A leucine on a loop of the target, a DUF3568 family protein from Planctomycetota, offered a greasy foothold beside a stretch of β-strand, and the starting nanobody was modelled against both. No binding was measured at the bench: every structure and outcome here was computed.

Target sequence: MKTRIIWAALLSTVALAPLGCKTTIVDPVSQSRATYRMGKLTAEEPREIDAVYTASEQAMSELGLKVVQRTKDALQAELVARDAQDKKVSVKLLSITKDTTRVTIDISPVEKAQRIHSAIRDNLGL

Starting nanobody: QVQLQESGGGLVQAGGSLRLSCAASGRTSDILFYAWFRQTPGKEREFVAAINWEYGYTLYADSVKGRLTISRGNAKNTVSLQMNVLKPDDTAVYYCAAITDDFDFGFKYWGQGTQVTVSS

A model of the two together, with the target as the first chain:
């Protein structure tokens, strides 16, 4: 049984950004951590790559993103989608260990990346 | 900056064995994964095997499971690919590759490749 957490507020700290600045994002409810830099949100999830891949595809569909490219092997995966304005969104996965997957979401602004990341985590029961 | 150099390729009869080696130099402390890929003419590069350097976690393509083994080499910053029970279909250029621990994902660093030829 998945417990869905309704987000009351998302607190983000965004440093004023000279080139190369990194922002750590902590979800106040789940205490998950992500890093946003150069238009990419990166987080590590305690799930194997197949589960994260399925959750990511579902999240993109739920958010109205049309997946146009899918690649996957034992180490890496990529989902490329287009939004309603035909802008590219990519989600890349890297298997760090058998049970830990790095997720990289390539979209601006950070709020869009956070929305995708949250949907992925919801679909993983996190 | 990382440089990768493969060695150990050659000609071998089917059923035989080869051991490939990859030596890394430069900023090797940033490397998360070493991997082997292979490519035949007219085809895209195909993943073969990878090793997470910190944890020793290994991954293999289904086509090579049980026959090829990726491991840390004996020398510092060296990775090996032990190739057993070789088949003509294993004939390819084998590339060493690496991913570093930064926001740039995918295999950023590649060696020049070493030819493996498996005769019938």
């Amino acid at each position: 049984m998945k417990t869905r957490i309704i987000w009351a507020a998302l607190l983000s700290t965004v440093a004023l950004a000279p080139l190369g600045c990194k922002t750590t994002i902590v979800d106040p409810v789940s205490q998950s951590r992500a890093t946003y830099r150069m238009g990419k949100l990166t987080a590590e999830e305690p799930r194997e790559i197949d589960a994260v891949y399925t959750a990511s595809e579902q999240a993109m569909s739920e958010l109205g993103l049309k997946v146009v490219q899918r690649t996957k092997d034992a180490l890496q995966a990529e989902l490329v989608a287009r939004d309603a304005q035909d802008k590219k969104v990519s989600v890349k996965l890297l298997s760090i260990t058998k049970d830990t997957t790095r997720v990289t979401i390539d979209i601006s602004p950070v709020e869009k990346a956070q929305r995708i990341h949250s949907a992925i985590r919801d679909n993983l029961g996190l | 900056q990382v440089q990768l150099q493969e060695s150990g390729g050659g000609l071998v009869q089917a059923g035989g064995s080869l051991r490939l080696s990859c030596a890394a130099s430069g900023r090797t402390s940033d490397i998360l994964f070493y991997a082997w890929f292979r490519q035949t003419p007219g085809k895209e590069r195909e993943f073969v095997a990878a090793i997470n350097w910190e944890y020793g976690y290994t991954l293999y393509a289904d086509s090579v499971k049980g026959r090829l083994t990726i491991s840390r080499g004996n020398a510092k910053n060296t990775v090996s690919l032990q190739m057993n029970v070789l088949k003509p279909d294993d004939t390819a250029v084998y590339y060493c590759a690496a991913i570093t621990d930064d926001f740039d994902f995918g295999f950023k660093y590649w060696g020049q490749g070493t030819q493996v030829t498996v005769s019938s």

Residues are numbered sequentially along each chain, not by an antibody scheme. That leucine, target L75, met binder F33 in CDR1, L59 in CDR2 and F107 in CDR3, while CDR2 also lay along target I96 to K98. Each candidate was compared with the parent sequence, the best design up to that point.

## Candidate 1: CDR2 and CDR3

Y57V, F103L, F105T and F107S removed four aromatic rings. Y57 had rested on target I96, T97 and K98, and F107 on L75, while F103 and F105 grazed target K40 and K92. The calculation disfavored the candidate. No reliable pose emerged; lost packing surface was a plausible cause, though no single swap could be blamed.

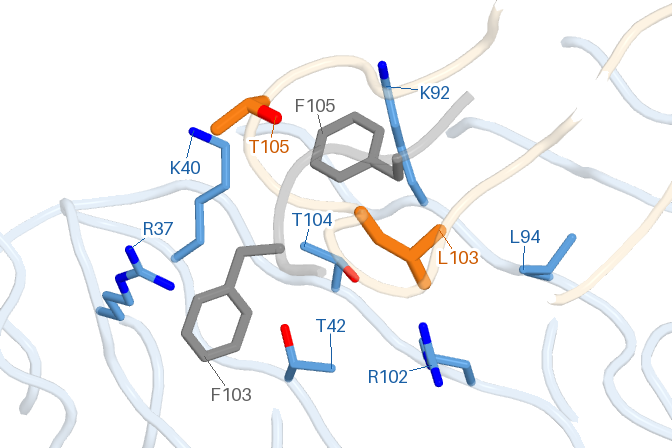
F103L and F105T near target K40 and K92, overlaid on the parent's pose, with old side chains gray, new ones orange and target residues blue. Here and below, any dashes link polar atoms that lie close in one sampled model; the text goes by what most predictions agree on, which may be fewer bonds.

## Candidate 2: all three loops

F33T, N52R, Y57L and G106A came together. F33 had covered target L75 and L94 to I96, N52 had hydrogen-bonded to the target I96 backbone, Y57 lay alongside, and G106 brushed target Q76. This candidate underperformed in silico. Its placement was uncertain, perhaps because several neighboring contacts were disturbed at once.

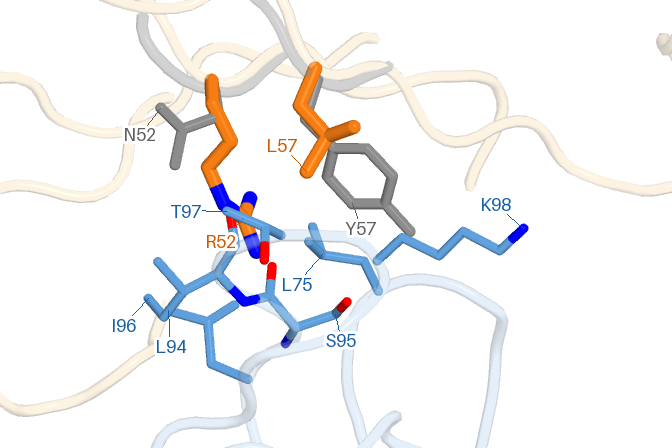
Y57L and N52R overlaid on the parent's pose, by target S95 to K98.

## Candidate 3: two CDR3 positions

D101V replaced an aspartate with no steady partner, and F103L a ring that just reached target K40. Weaker binding was predicted. The complex could not be modelled with confidence, which such sparse contacts did not explain.

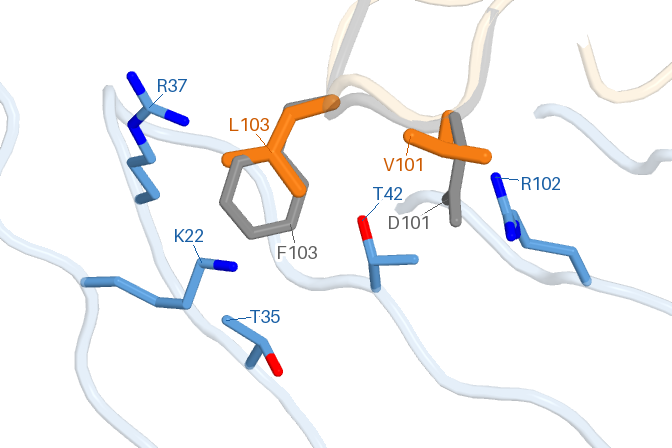
F103L and D101V overlaid on the parent's pose, near target R37 and R102.

## Candidate 4: histidine at 57

Y57H alone changed the ring lying over target I96, T97 and K98. It was disfavored by the calculation and yielded no dependable pose. A smaller, more polar ring probably covered this stretch less well.

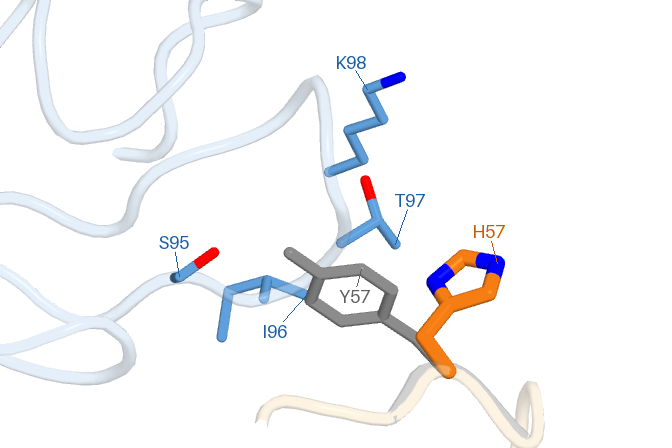
Y57H overlaid on the parent's pose, beside target S95 to K98.

## Candidate 5: CDR1 and CDR3

F33L altered the residue over target L75 and L94 to I96. I99M, F105W and G106S changed residues at the fringes of target Q76, L94 and K92. The set was predicted to bind more weakly. With no trustworthy pose, the four effects could not be separated.

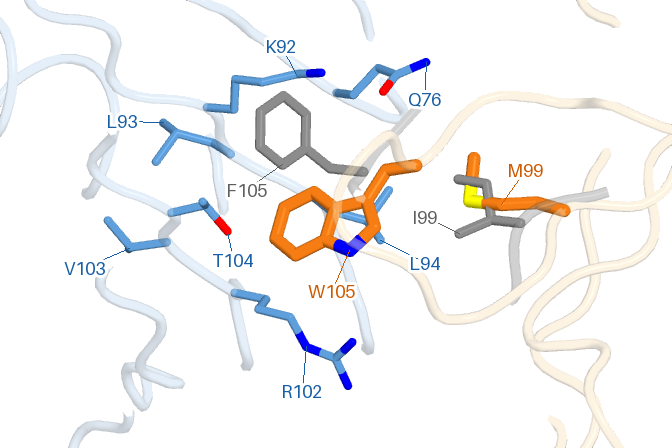
F105W and I99M near target Q76, K92 and L94.

## Candidate 6: position 52

N52I replaced the asparagine bonded to the backbone of target I96. The swap underperformed in silico, leaving the pose unresolved. An isoleucine side chain cannot hydrogen-bond, so it likely removed a polar anchor.

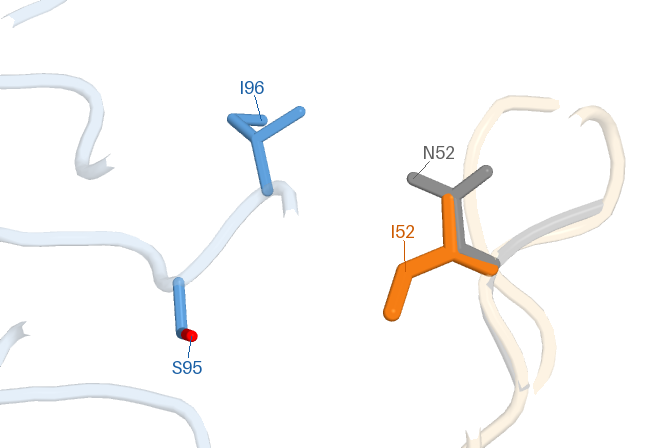
N52I overlaid on the parent's pose, next to target S95 and I96.

## Candidate 7: asparagine at 57

Y57N put a short amide in place of the ring on target I96 to K98. Predicted binding weakened. The model found no convincing arrangement, suggesting that hydrogen-bonding ability could not substitute for a broad ring.

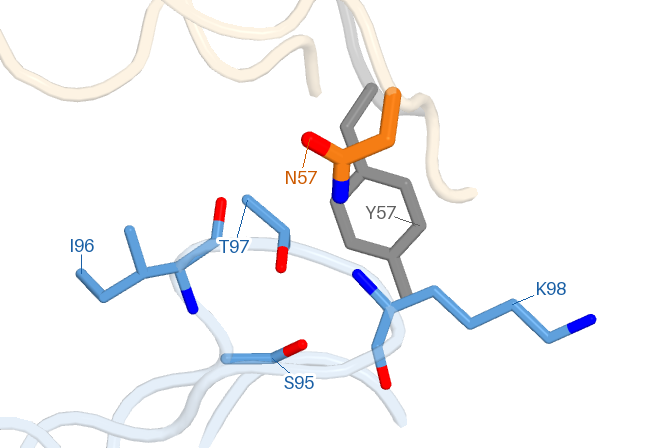
Y57N beside target S95 to K98.

## Candidate 8: position 59

L59P changed the CDR2 leucine that leaned on target A74 and L75. The calculation strongly favored it, and it became the parent sequence. P59 kept only the A74 contact, but binder A50 now met target L75, and Y57 gained packing and a hydrogen bond with target S95. The compact, rigid proline may have let CDR2 settle closer.

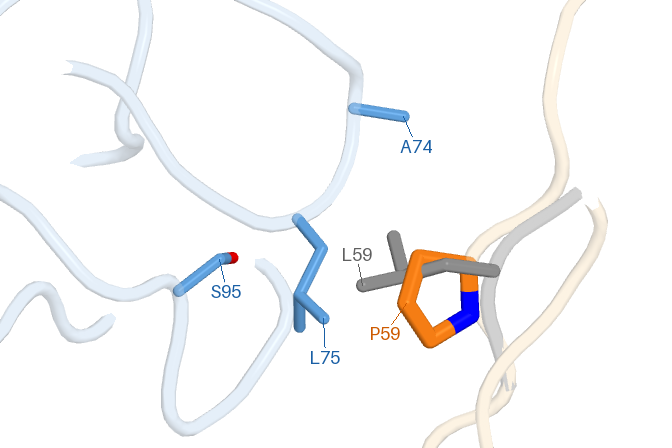
L59P with target A74, L75 and S95.

## Candidate 9: two hydroxyls

F33Y added a hydroxyl to the ring on target L75, L94 and I96. Y57F removed one from the ring that bonded to target S95 and lay along S95 to K98. The prediction was essentially unchanged, so the parent sequence stayed. Both rings lost contact with I96, and F57 lost its hydrogen bond while Y33 made one to the S95 backbone. Either the changes offset each other or the ring at 57 mattered more than its hydroxyl.

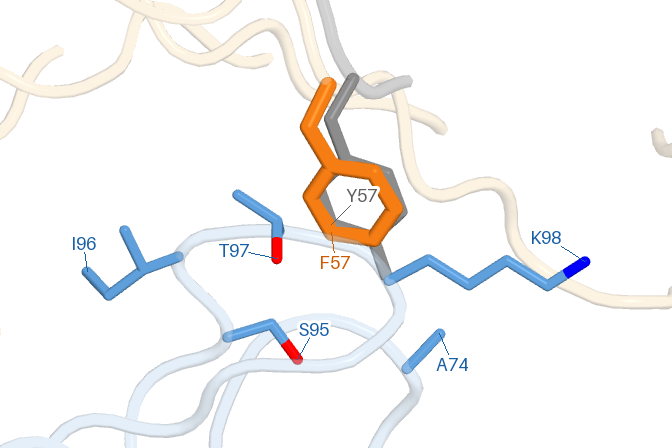
Y57F against target S95 to K98.

## Candidate 10: positions 33 and 55

F33M replaced the ring on target L75, L94 and I96, and Y55T the ring on target T97. The pair outperformed the parent sequence in silico and was carried forward. M33 held on to L75 and L94, whereas T55 only skimmed I96 and T97. Flexible methionine may have fitted the leucines well, but neither swap was tested alone.

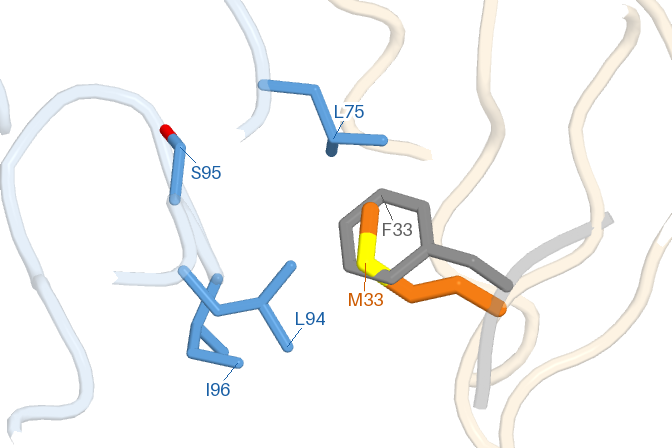
F33M among target L75, L94, S95 and I96.

## Candidate 11: the middle of CDR3

T100S, F103S, D104L and F105Y were made together. T100 had lacked a steady partner, F103 rested on target R37, D104 grazed it, and F105 lay on target T104. The candidate was predicted to bind more tightly and became the parent sequence.

S103 let go and S100 brushed target R102, while L104 packed against target R37, M38 and K40, and Y105 against K40. Binder D101 and D102 gained backbone hydrogen bonds to target R102 and R37, respectively. The loop apparently reseated, exploiting the long hydrocarbon stems of arginine and lysine.

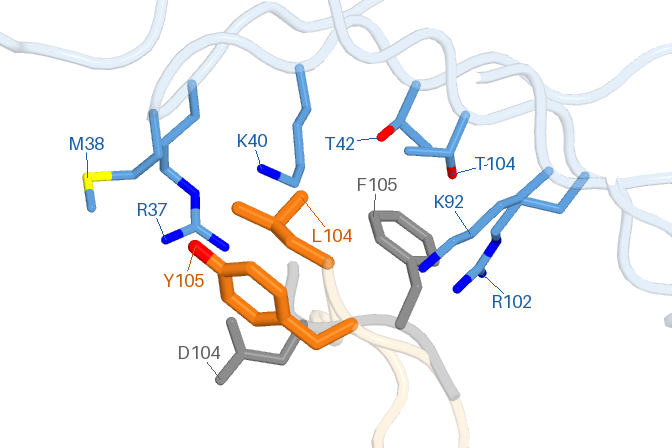
D104L and F105Y near target R37, M38 and K40.

## Candidate 12: polar side chains in CDR3

D101Q, D102E, L104Q and Y105Q changed residues holding target R102, R37, M38 and K40, including a salt bridge from D101 to R102. The calculation showed no clear preference, and the parent sequence was kept. Q101 retained only the backbone bond, and E102 and Q105 made glancing contacts. Q104, however, hydrogen-bonded to target R37 and still lay on K40, possibly compensating.

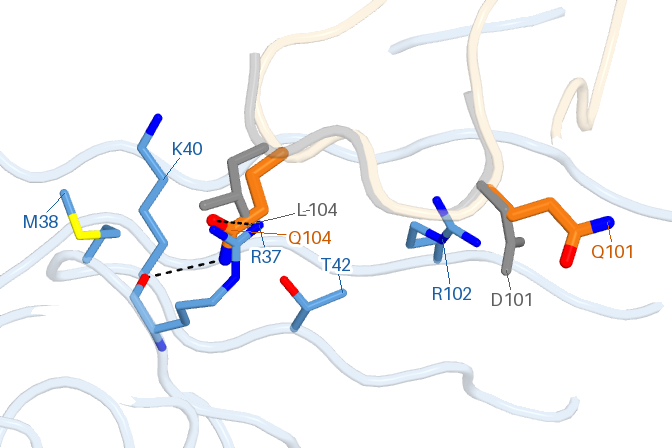
L104Q and D101Q near target R37, K40 and R102.

## Candidate 13: positions 59, 100, 104 and 108

P59L and L104D restored starting residues, alongside S100L and K108D. P59 had lightly touched target A74 and L75, and S100 target R102; L104 covered target R37, M38 and K40, and K108 had no stable contact. The combination was disfavored by the calculation.

L59 regained its packing, and D104 formed a salt bridge with R37 and a backbone bond to target T104. Yet binder F47 left target A74, Y57 lost packing on S95, and D101 lost its salt bridge. Local gains seemed to cost fit elsewhere.

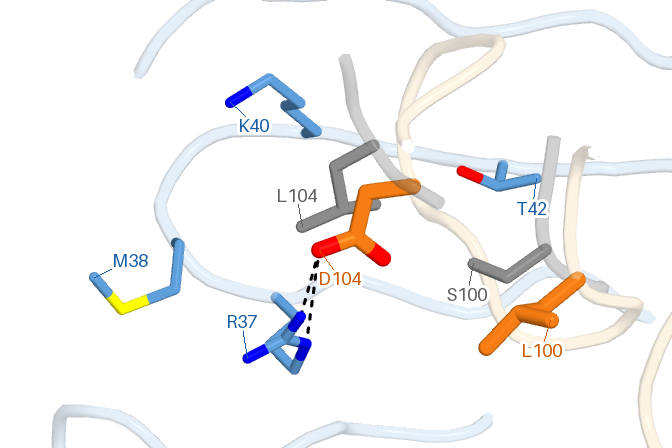
L104D and S100L with target R37, M38 and K40.

## Candidate 14: position 107

F107T removed the ring on target L75 and Q76. It underperformed in silico. T107 made no lasting contact, and although binder I99 reached target L94 and K108 bonded to Q76, the backbone bonds of D101 and D102 vanished, as did L104's contact with target M38. The ring probably braced the whole loop.

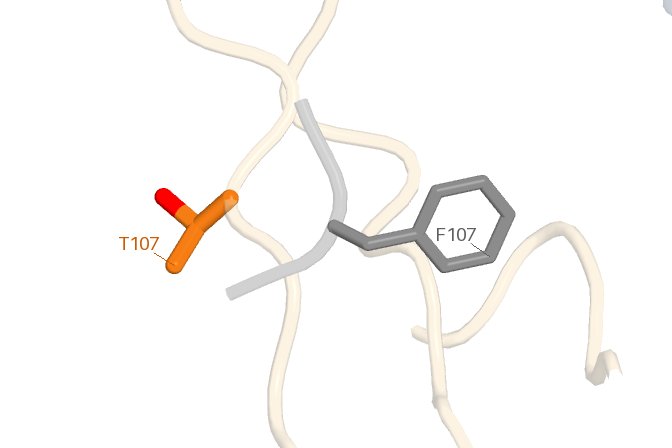
F107T with the old binder overlaid on the new pose, and no target residue near enough to draw.

## Candidate 15: two charges

Y57D replaced the ring along target S95 to K98, and L104R the leucine on target R37, M38 and K40. Much weaker binding was predicted, with no credible pose. Losing the ring had been costly before, and arginine may also have been repelled by R37 and K40.

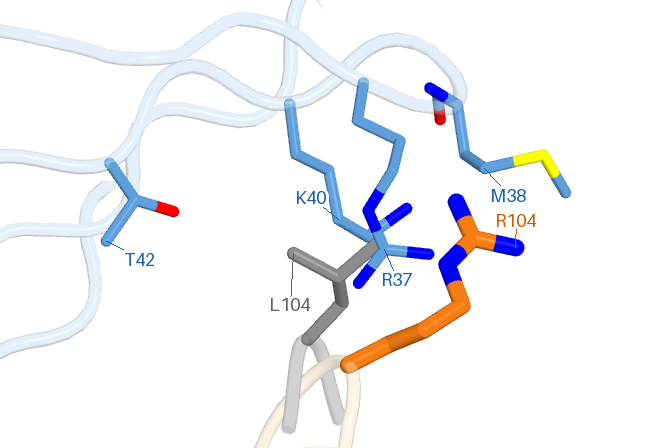
L104R overlaid on the parent's pose, near target R37, M38 and K40.

## Candidate 16: position 55

T55S trimmed a methyl group from a residue skimming target I96 and T97. The calculation was indifferent, and the parent sequence stood. S55 made the same faint contacts, suggesting that the methyl contributed little.

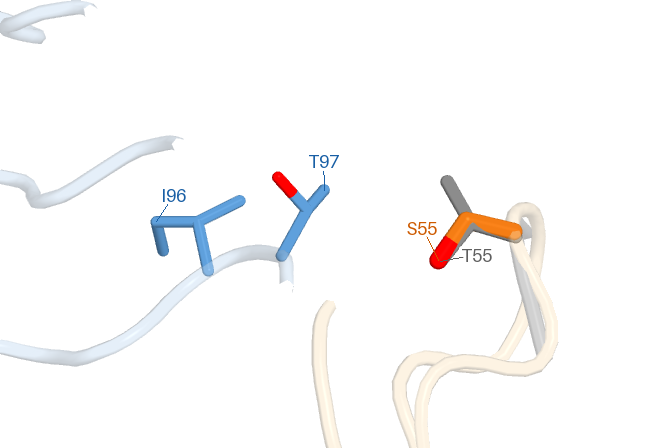
T55S beside target I96 and T97.

## What the target wanted

The best design was candidate 11, carrying F33M, Y55T, L59P, T100S, F103S, D104L and F105Y. The calculation favored it over the start by a wide margin and modelled its interface confidently.

Final nanobody: QVQLQESGGGLVQAGGSLRLSCAASGRTSDILMYAWFRQTPGKEREFVAAINWETGYTPYADSVKGRLTISRGNAKNTVSLQMNVLKPDDTAVYYCAAISDDSLYGFKYWGQGTQVTVSS

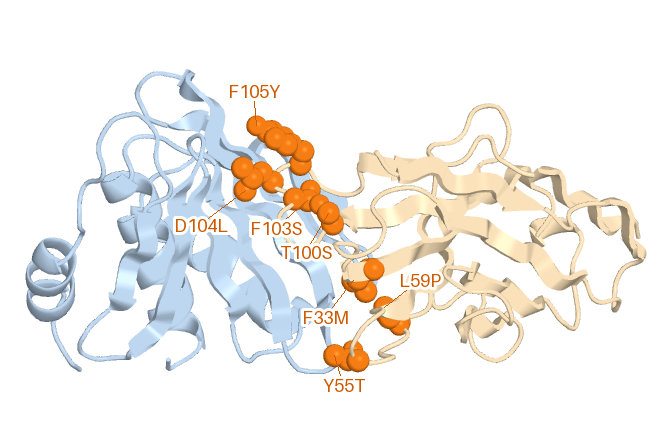
The final complex, with the target pale blue, the binder pale orange and side chains changed from the start as orange spheres.

The predictions favored a hydrophobic collar around target L75, built from binder M33, framework F47, A50 and F107, with proline at 59 nearby. Along target S95 to K98, they favored asparagine at 52 for its backbone bond and a large aromatic ring at 57, while a small side chain sufficed at 55.

Against target R37, M38 and K40, they leaned toward an uncharged residue at 104, supported by Y105 and the backbone bonds of D101 and D102, though that evidence came from combined swaps. The changes to avoid, by the same calculations, were shrinking the rings at 57 or 107, removing the hydrogen-bonding group at 52, and trading packing for charge merely because the target looked basic.